# Fitting a helical minibinder to a PglD N-terminal domain-containing protein

How does a helical protein grip a surface that is part oily, part polar and part charged? This site, on a PglD N-terminal domain-containing protein from Cloacibacillus sp. An23, mixes all three across loops and stretches of strand. A binder has to cover nonpolar side chains without leaving buried polar groups short of partners.

Target sequence: MTLLGCRRTRVQKLLIYGASGLGREILDMIEEINSITPQYKIEGWIDDGVPSGAVINNVTVLGNINYIATVDSCAVVLAIADPNIKEQLYNKIKAENTQIVFPIIVHPSSSVSPLSELDEGVIITRFCWVTANTRIGKCVLLNTRCDVGHDSRIGNFSSLMPSVNISGNVTTGKKVYIGVQSALLQGLSIGDNAIIGMGSKVMTNVPPNCTVLGNPAKIIQRREKC

Starting binder: MDFLEKIKKLKDPDDETARKLLNEGQDEVAETDSEEAWAMFDELMDLFAEWYLNQGDKEKKKEIVEEMEKVAEKYIEENK

In silico complex, binder last:
Amino acid sequence: MTLLGCRRTRVQKLLIYGASGLGREILDMIEEINSITPQYKIEGWIDDGVPSGAVINNVTVLGNINYIATVDSCAVVLAIADPNIKEQLYNKIKAENTQIVFPIIVHPSSSVSPLSELDEGVIITRFCWVTANTRIGKCVLLNTRCDVGHDSRIGNFSSLMPSVNISGNVTTGKKVYIGVQSALLQGLSIGDNAIIGMGSKVMTNVPPNCTVLGNPAKIIQRREKC
Amino acid sequence: MDFLEKIKKLKDPDDETARKLLNEGQDEVAETDSEEAWAMFDELMDLFAEWYLNQGDKEKKKEIVEEMEKVAEKYIEENK
């Protein structure tokens, strides 16, 4: 095999949705990926709160959500940590422009087992370790230094903040937010829409729509959801 | 609460048995949903965390299980 024969000769057009801190971290990651192997042409930012024409880190804001309806085939990365907003944007974009794809983006410093299944829109940033027989759902964010133990499943649109450790055989529902430096014991179930506060050591299941905090993590808020 | 009776019979559980029992207890306490039930359960969680930290120290783990039994007995007695 020649490396030149496997080199991509064209790059994928990419819009970054969200020009906030997370978006700028993702831009930095994508530029690093491109410096190793060119894969993406960054077309611009999409942001619902920053005016079109603004230039942030040498990238121009092209518009808000409505701009995406007008583009031809393009990739979009959702640089949005809030799971509910992420799901809403994904669904709206899918409904309004079927030519948009949500690529899987993995930083080269991360280790992803070939026995892992990654769904569209997954973002795995620096120094993550995703191990054997894991399943990572749509548009899940693994921020820097996250570990996902064997046989674990992370539900769609969930966001793991930096330095989260998921032990083996953990299943989370959809739209789970896991705060920085939290750890989950093996064999746990984490319900839909759960919030795990920063630095939590989770030793029992977390019911849906609950917020937990502490070491050991305890339920500090229950949210009703129909 | 059924889980409190199970705690009183708990002797030398493995990690999975202890965790499953506390998960059952969390569900039962959520059904009761009183300040007293949650306070009791939070105390059991602290003991479980301490129990977990003492891997390899069977005597200390036994002492902690006995404390969990006392927490369960106290709650049952106070809520007759």
């Amino acid at each position: 095999m020649t490396l030149l024969g496997c080199r991509r000769t064209r790059v994928q057009k990419l819009l970054i949705y969200g020009a906030s801190g997370l978006g700028r971290e993702i831009l930095d990651m994508i530029e690093e990926i491109n410096s190793i192997t060119p894969q993406y042409k960054i077309e611009g930012w999409i942001d619902d709160g920053v005016p079109s024409g603004a230039v942030i880190n040498n990238v121009t804001v092209l518009g808000n959500i409505n701009y995406i309806a007008t583009v031809d085939s393009c990739a979009v990365v959702l640089a949005i940590a809030d799971p509910n907003i992420k799901e809403q944007l994904y669904n709206k974009i899918k409904a309004e422009n079927t030519q948009i794809v949500f690529p899987i983006i993995v930083h080269p410093s991360s280790s992803v087992s070939p026995l892992s299944e990654l769904d569209e829109g997954v973002i795995i940033t620096r120094f993550c370790w995703v191990t054997a027989n894991t399943r990572i759902g749509k548009c899940v964010l693994l921020n820097t230094r996250c570990d996902v133990g064997h046989d674990s499943r992370i539900g769609n649109f969930s966001s793991l903040m930096p330095s989260v450790n998921i032990s083996g055989n953990v299943t989370t529902g959809k739209k789970v937010y896991i705060g920085v430096q939290s750890a989950l014991l093996q064999g746990l179930s984490i319900g839909d829409n759960a919030i795990i506060g920063m630095g939590s050591k989770v030793m029992t299941n977390v019911p849906p729509n609950c917020t937990v905090l502490g070491n050991p993590a305890k339920i500090i808020q229950r949210r009703e959801k129909c | 609460m059924d889980f409190l009776e199970k705690i009183k019979k708990l002797k030398d559980p493995d990690d999975e048995t202890a965790r499953k029992l506390l998960n059952e207890g969390q569900d039962e306490v959520a059904e009761t949903d009183s300040e007293e039930a949650w306070a009791m359960f939070d105390e059991l969680m602290d003991l479980f965390a301490e129990w977990y930290l003492n891997q390899g120290d069977k005597e200390k783990k036994k002492e902690i299980v006995e404390e969990m039994e006392k927490v369960a007995e106290k709650y049952i007695e106070e809520n007759k």

The binder meets the target mainly through helices 2 and 3 and the loop between them. All structures here are computed, and each change in binding reflects how a structure prediction model rates the interface, with nothing measured. Each trial is compared with the reference, the best design so far, which at first is the starting binder.

## 1. What does M45F do to the interface?

The swap is predicted to be deleterious. In the reference, M45 on binder helix 3 rests against target T204 and P216; with phenylalanine, the model cannot place the binder reliably. A rigid ring may fit poorly where a flexible methionine can adapt.

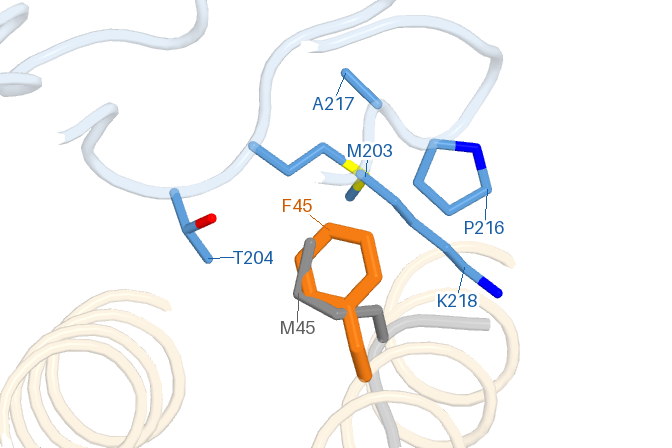
M45F near target T204 and P216, with the old side chain gray, the new one orange and target residues blue. The close-ups each come from a single predicted structure, whose polar contacts are dashed; a bond that most other predictions lack is treated as absent in the text.

## 2. How does N23L/M45D fare?

Predicted affinity decreases sharply. N23, on binder helix 2, lies against target T204 and N205 and hydrogen-bonds to the N205 backbone. Leucine's side chain cannot make that bond, while aspartate puts a charge in methionine's nonpolar place. No dependable complex emerges, and either swap could be responsible.

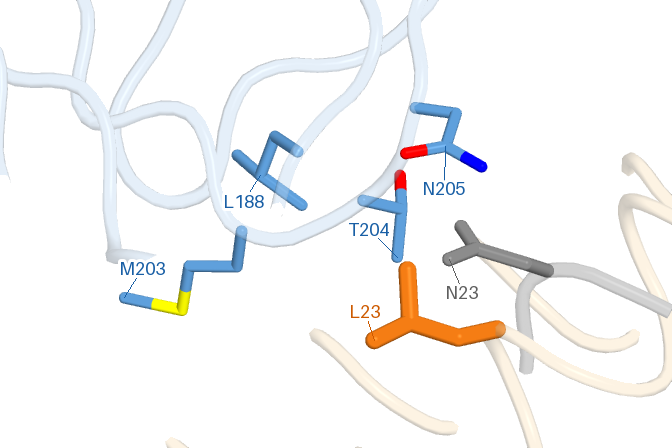
N23L beside target T204 and N205.

## 3. What follows from D46W/Y52L?

This variant scores far below the reference, and its placement is uncertain. The swaps, both on helix 3, remove the acid that pairs with target K218 and the ring that covers target L185 and M203. Both losses plausibly matter, but their shares cannot be separated.

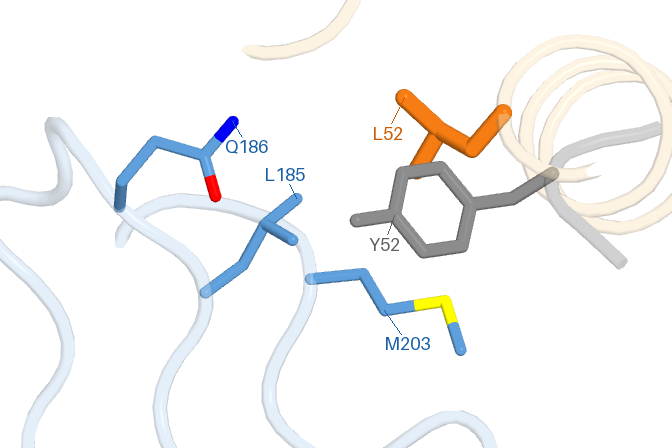
Y52L near target L185 and M203.

## 4. What is the effect of L22I/N23R?

The pair is disfavored by the calculation, which settles on no clear binding arrangement. Binder L22 only grazes target T204, whereas N23 bonds to the target backbone. Arginine may be too long to reproduce that bond, although isoleucine could also contribute.

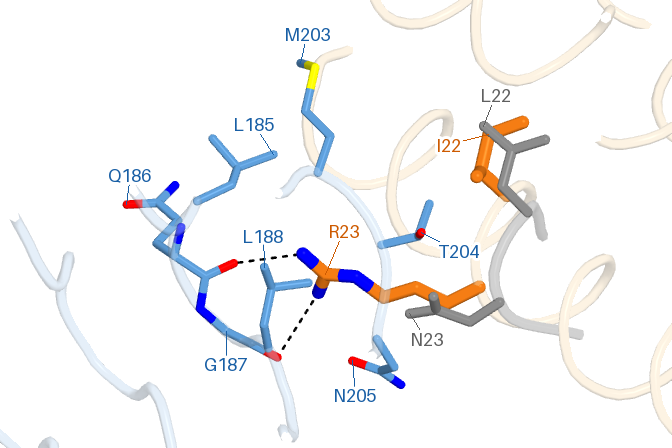
L22I/N23R near target T204 and N205.

## 5. Does A49R/Y52F change the prediction?

Hardly: the pair is predicted to be neutral and is not kept. On helix 3, A49 touches target P216. Arginine also reaches target M203 and N215, hydrogen-bonding to the latter's side chain and backbone. F52 keeps target M203 but loses L185.

Elsewhere, binder R19 and L22 gain packing against target Q186 and T204, respectively, while binder F48 leaves M203. Gains and losses may cancel; extra hydrogen bonds do not guarantee a better design.

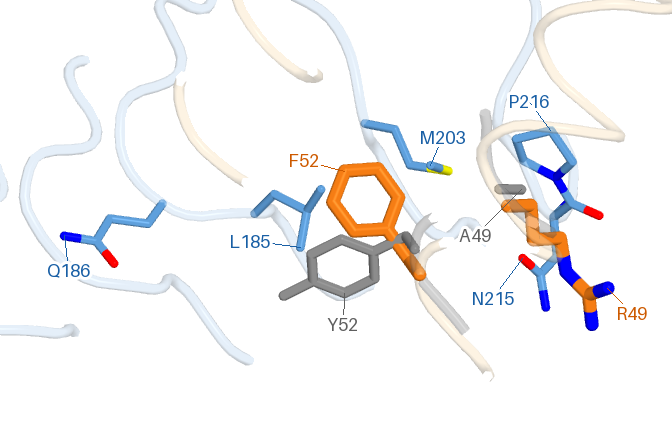
A49R/Y52F near target L185, M203, N215 and P216.

## 6. What happens with Q26G?

Predicted affinity is lower, and the model is unsure where the binder sits. Q26, on helix 2, hydrogen-bonds to target T204 and the N205 backbone. Glycine removes the amide behind both bonds and tends to loosen helices, so either effect could explain the decline.

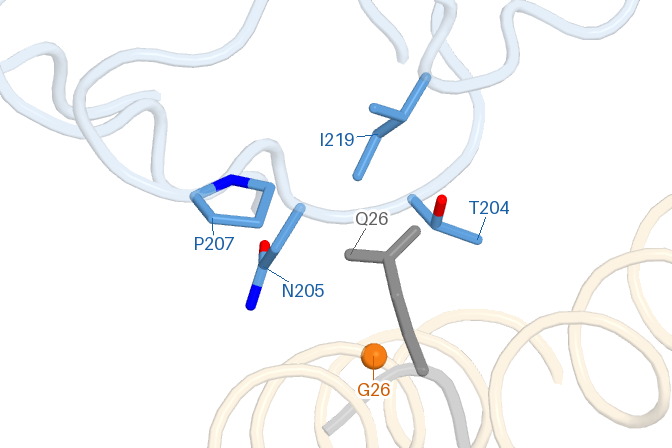
Q26G beside target T204 and N205.

## 7. How does Y52E compare with the reference?

It scores below the reference, without a trustworthy docked structure. Glutamate replaces a broad ring with a charge next to target L185 and M203. Since this swap stands alone, it suggests that the patch prefers nonpolar cover.

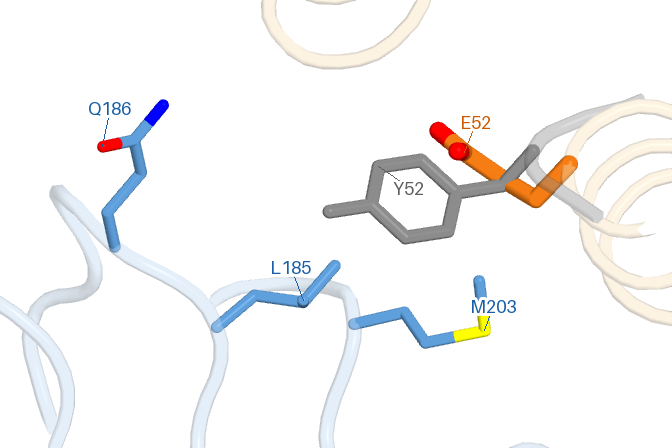
Y52E near target L185 and M203.

## 8. What about D46N/Y52E?

This combination is predicted to be deleterious, again with an unresolved binding position. Asparagine resembles aspartate in shape but cannot form the salt bridge to target K218. Y52E is already disfavored alone, so the trial says little about the value of that bridge.

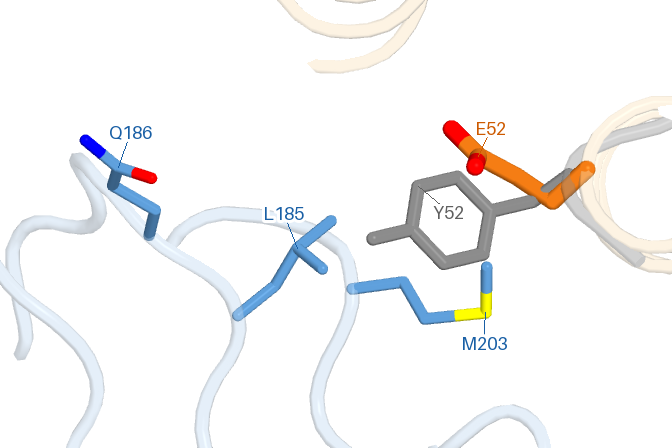
Y52E, from the D46N/Y52E variant, near target L185 and M203.

## 9. Where does Q26L/D42I lead?

Predicted affinity decreases, and no reliable complex forms in the model. Leucine, like glycine, lacks the amide that bonds to target T204 and N205. On helix 3, isoleucine replaces an aspartate lying against target K218. Losing polar groups may be costly here, though neither swap is isolated.

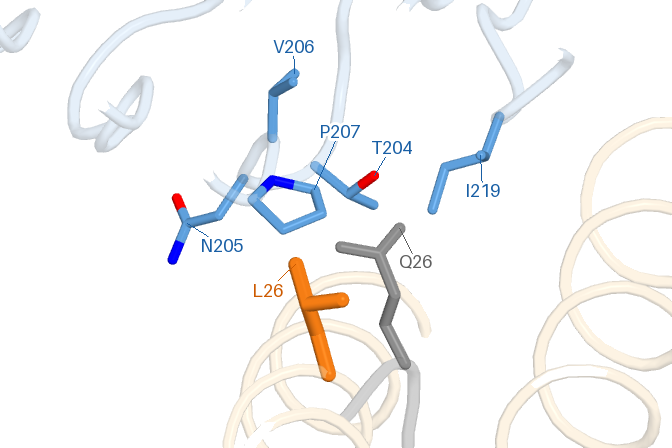
Q26L beside target T204 and N205.

## 10. What comes of W38Q/A49E?

The calculation disfavors the pair and leaves the binder's position in doubt. W38, on helix 3, spreads its large ring against target I219 and R222, an area glutamine would struggle to cover. Glutamate meanwhile brings charge toward target P216. Either change might weaken packing.

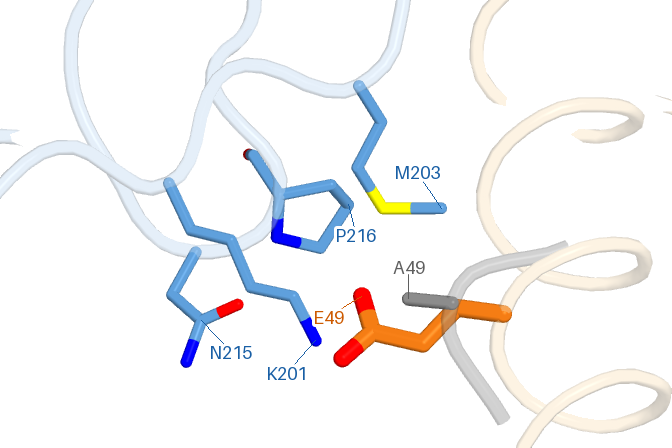
A49E near target M203 and P216.

## 11. How does L22M/D42N perform?

Predicted affinity increases, and this variant becomes the reference. M22 brushes target T204 as lightly as leucine does, and N42 lies against target K218 just as aspartate does. These contacts do not explain the gain, but position 42 evidently can do without a negative charge in this combination.

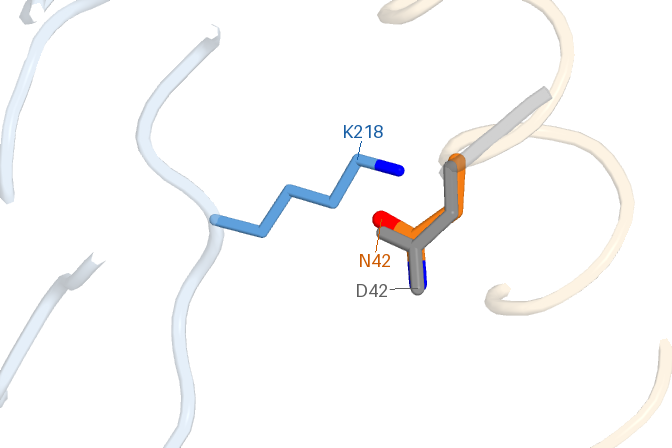
D42N beside target K218.

## 12. What does R19E/A49F bring?

It scores below the new reference. R19, on helix 2, hydrogen-bonds to the backbone of target Q186 and leans on L188. Glutamate gives up both, instead touching target L185 and bonding to the Q186 side chain. F49 adds target N215 to the M203 and P216 contacts that A49 has in this reference. Losing the backbone bond may outweigh these additions, or the ring may be a poor fit.

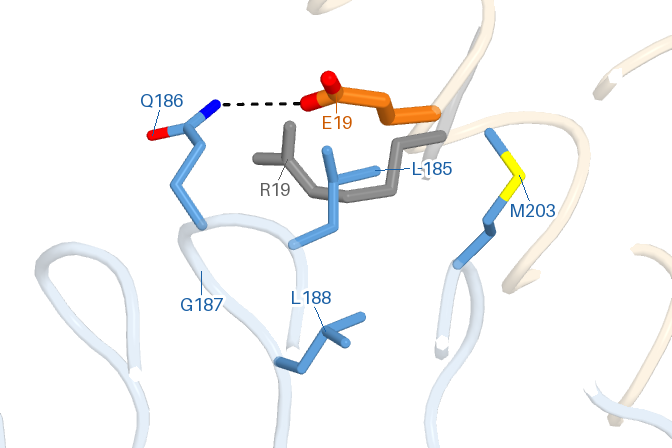
R19E near target L185, Q186 and L188.

## 13. What is the outcome of R19K/F48Y?

The pair is predicted to be beneficial and is carried forward with L22M/D42N. Lysine, also a long, positive hydrogen-bond donor, preserves the contacts with target L188 and the Q186 backbone. On helix 3, Y48 rests on target M203 as phenylalanine does. With the partners unchanged, the source of the gain is unclear.

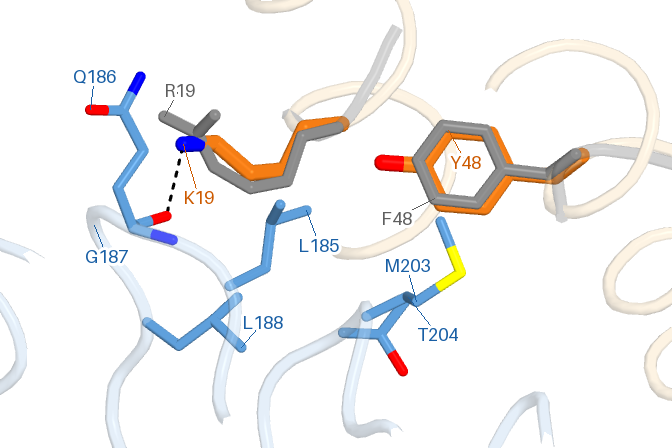
R19K/F48Y near target Q186, L188 and M203.

## 14. Does A49V make a difference?

Yes, predicted affinity is lower, so alanine stays. Both residues touch target M203 and P216, leaving no contact change to explain the result. Size alone seems insufficient, given that arginine is tolerated alongside Y52F. Valine's branching close to the backbone may suit this helical position poorly.

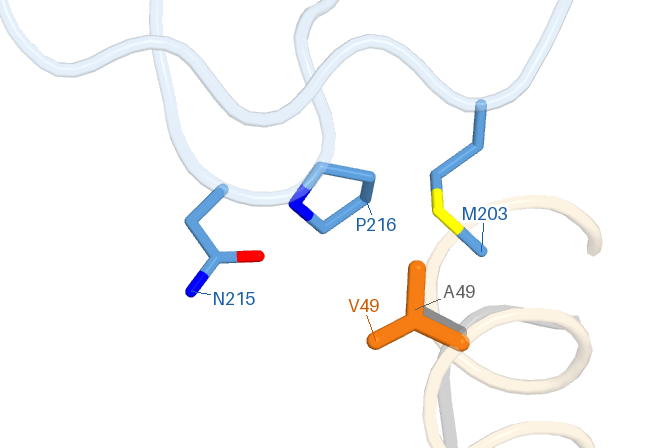
A49V near target M203 and P216.

## 15. How does the model respond to A30L?

The variant scores above the reference and replaces it. A30, on helix 2, makes only glancing contact with target R222, while leucine reaches target P207. This lone swap probably helps by placing a larger nonpolar side chain against the proline ring.

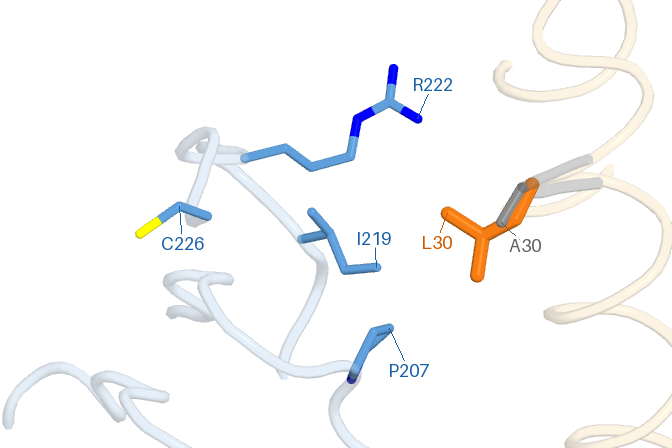
A30L near target P207 and R222.

## What does this target want from a binder?

The best design carries R19K/L22M/A30L/D42N/F48Y. It scores far above the starting binder, and its modelled interface is confident.

Final binder: MDFLEKIKKLKDPDDETAKKLMNEGQDEVLETDSEEAWAMFNELMDLYAEWYLNQGDKEKKKEIVEEMEKVAEKYIEENK

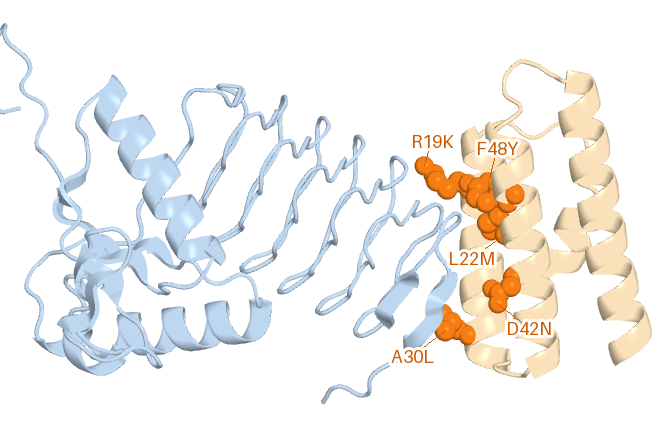
The final complex, with the target pale blue, the binder pale orange and side chains that differ from the start as orange spheres.

On binder helix 2, the predictions favor hydrogen bonds to the target's loops: a long donor such as K19 for the Q186 backbone, and the amides N23 and Q26 for T204 and N205. Binder L30 adds nonpolar cover on target P207.

On helix 3, they favor flexible M45 against target T204 and P216, small A49 against P216, and aromatic rings at 48 and 52 over the target's M203 and L185 patch. The best design also keeps W38 on target I219 and two salt bridges, binder D46 to target K218 and binder D33 to target R222, though none is tested alone. M22 and N42 are favored as a pair.

The clearest swaps to avoid are Q26G, M45F, A49V and Y52E, each disfavored by itself. Replacing N23, W38 or D46, or reversing the charge at 19, also looks risky in the predictions, but that evidence comes only from paired swaps.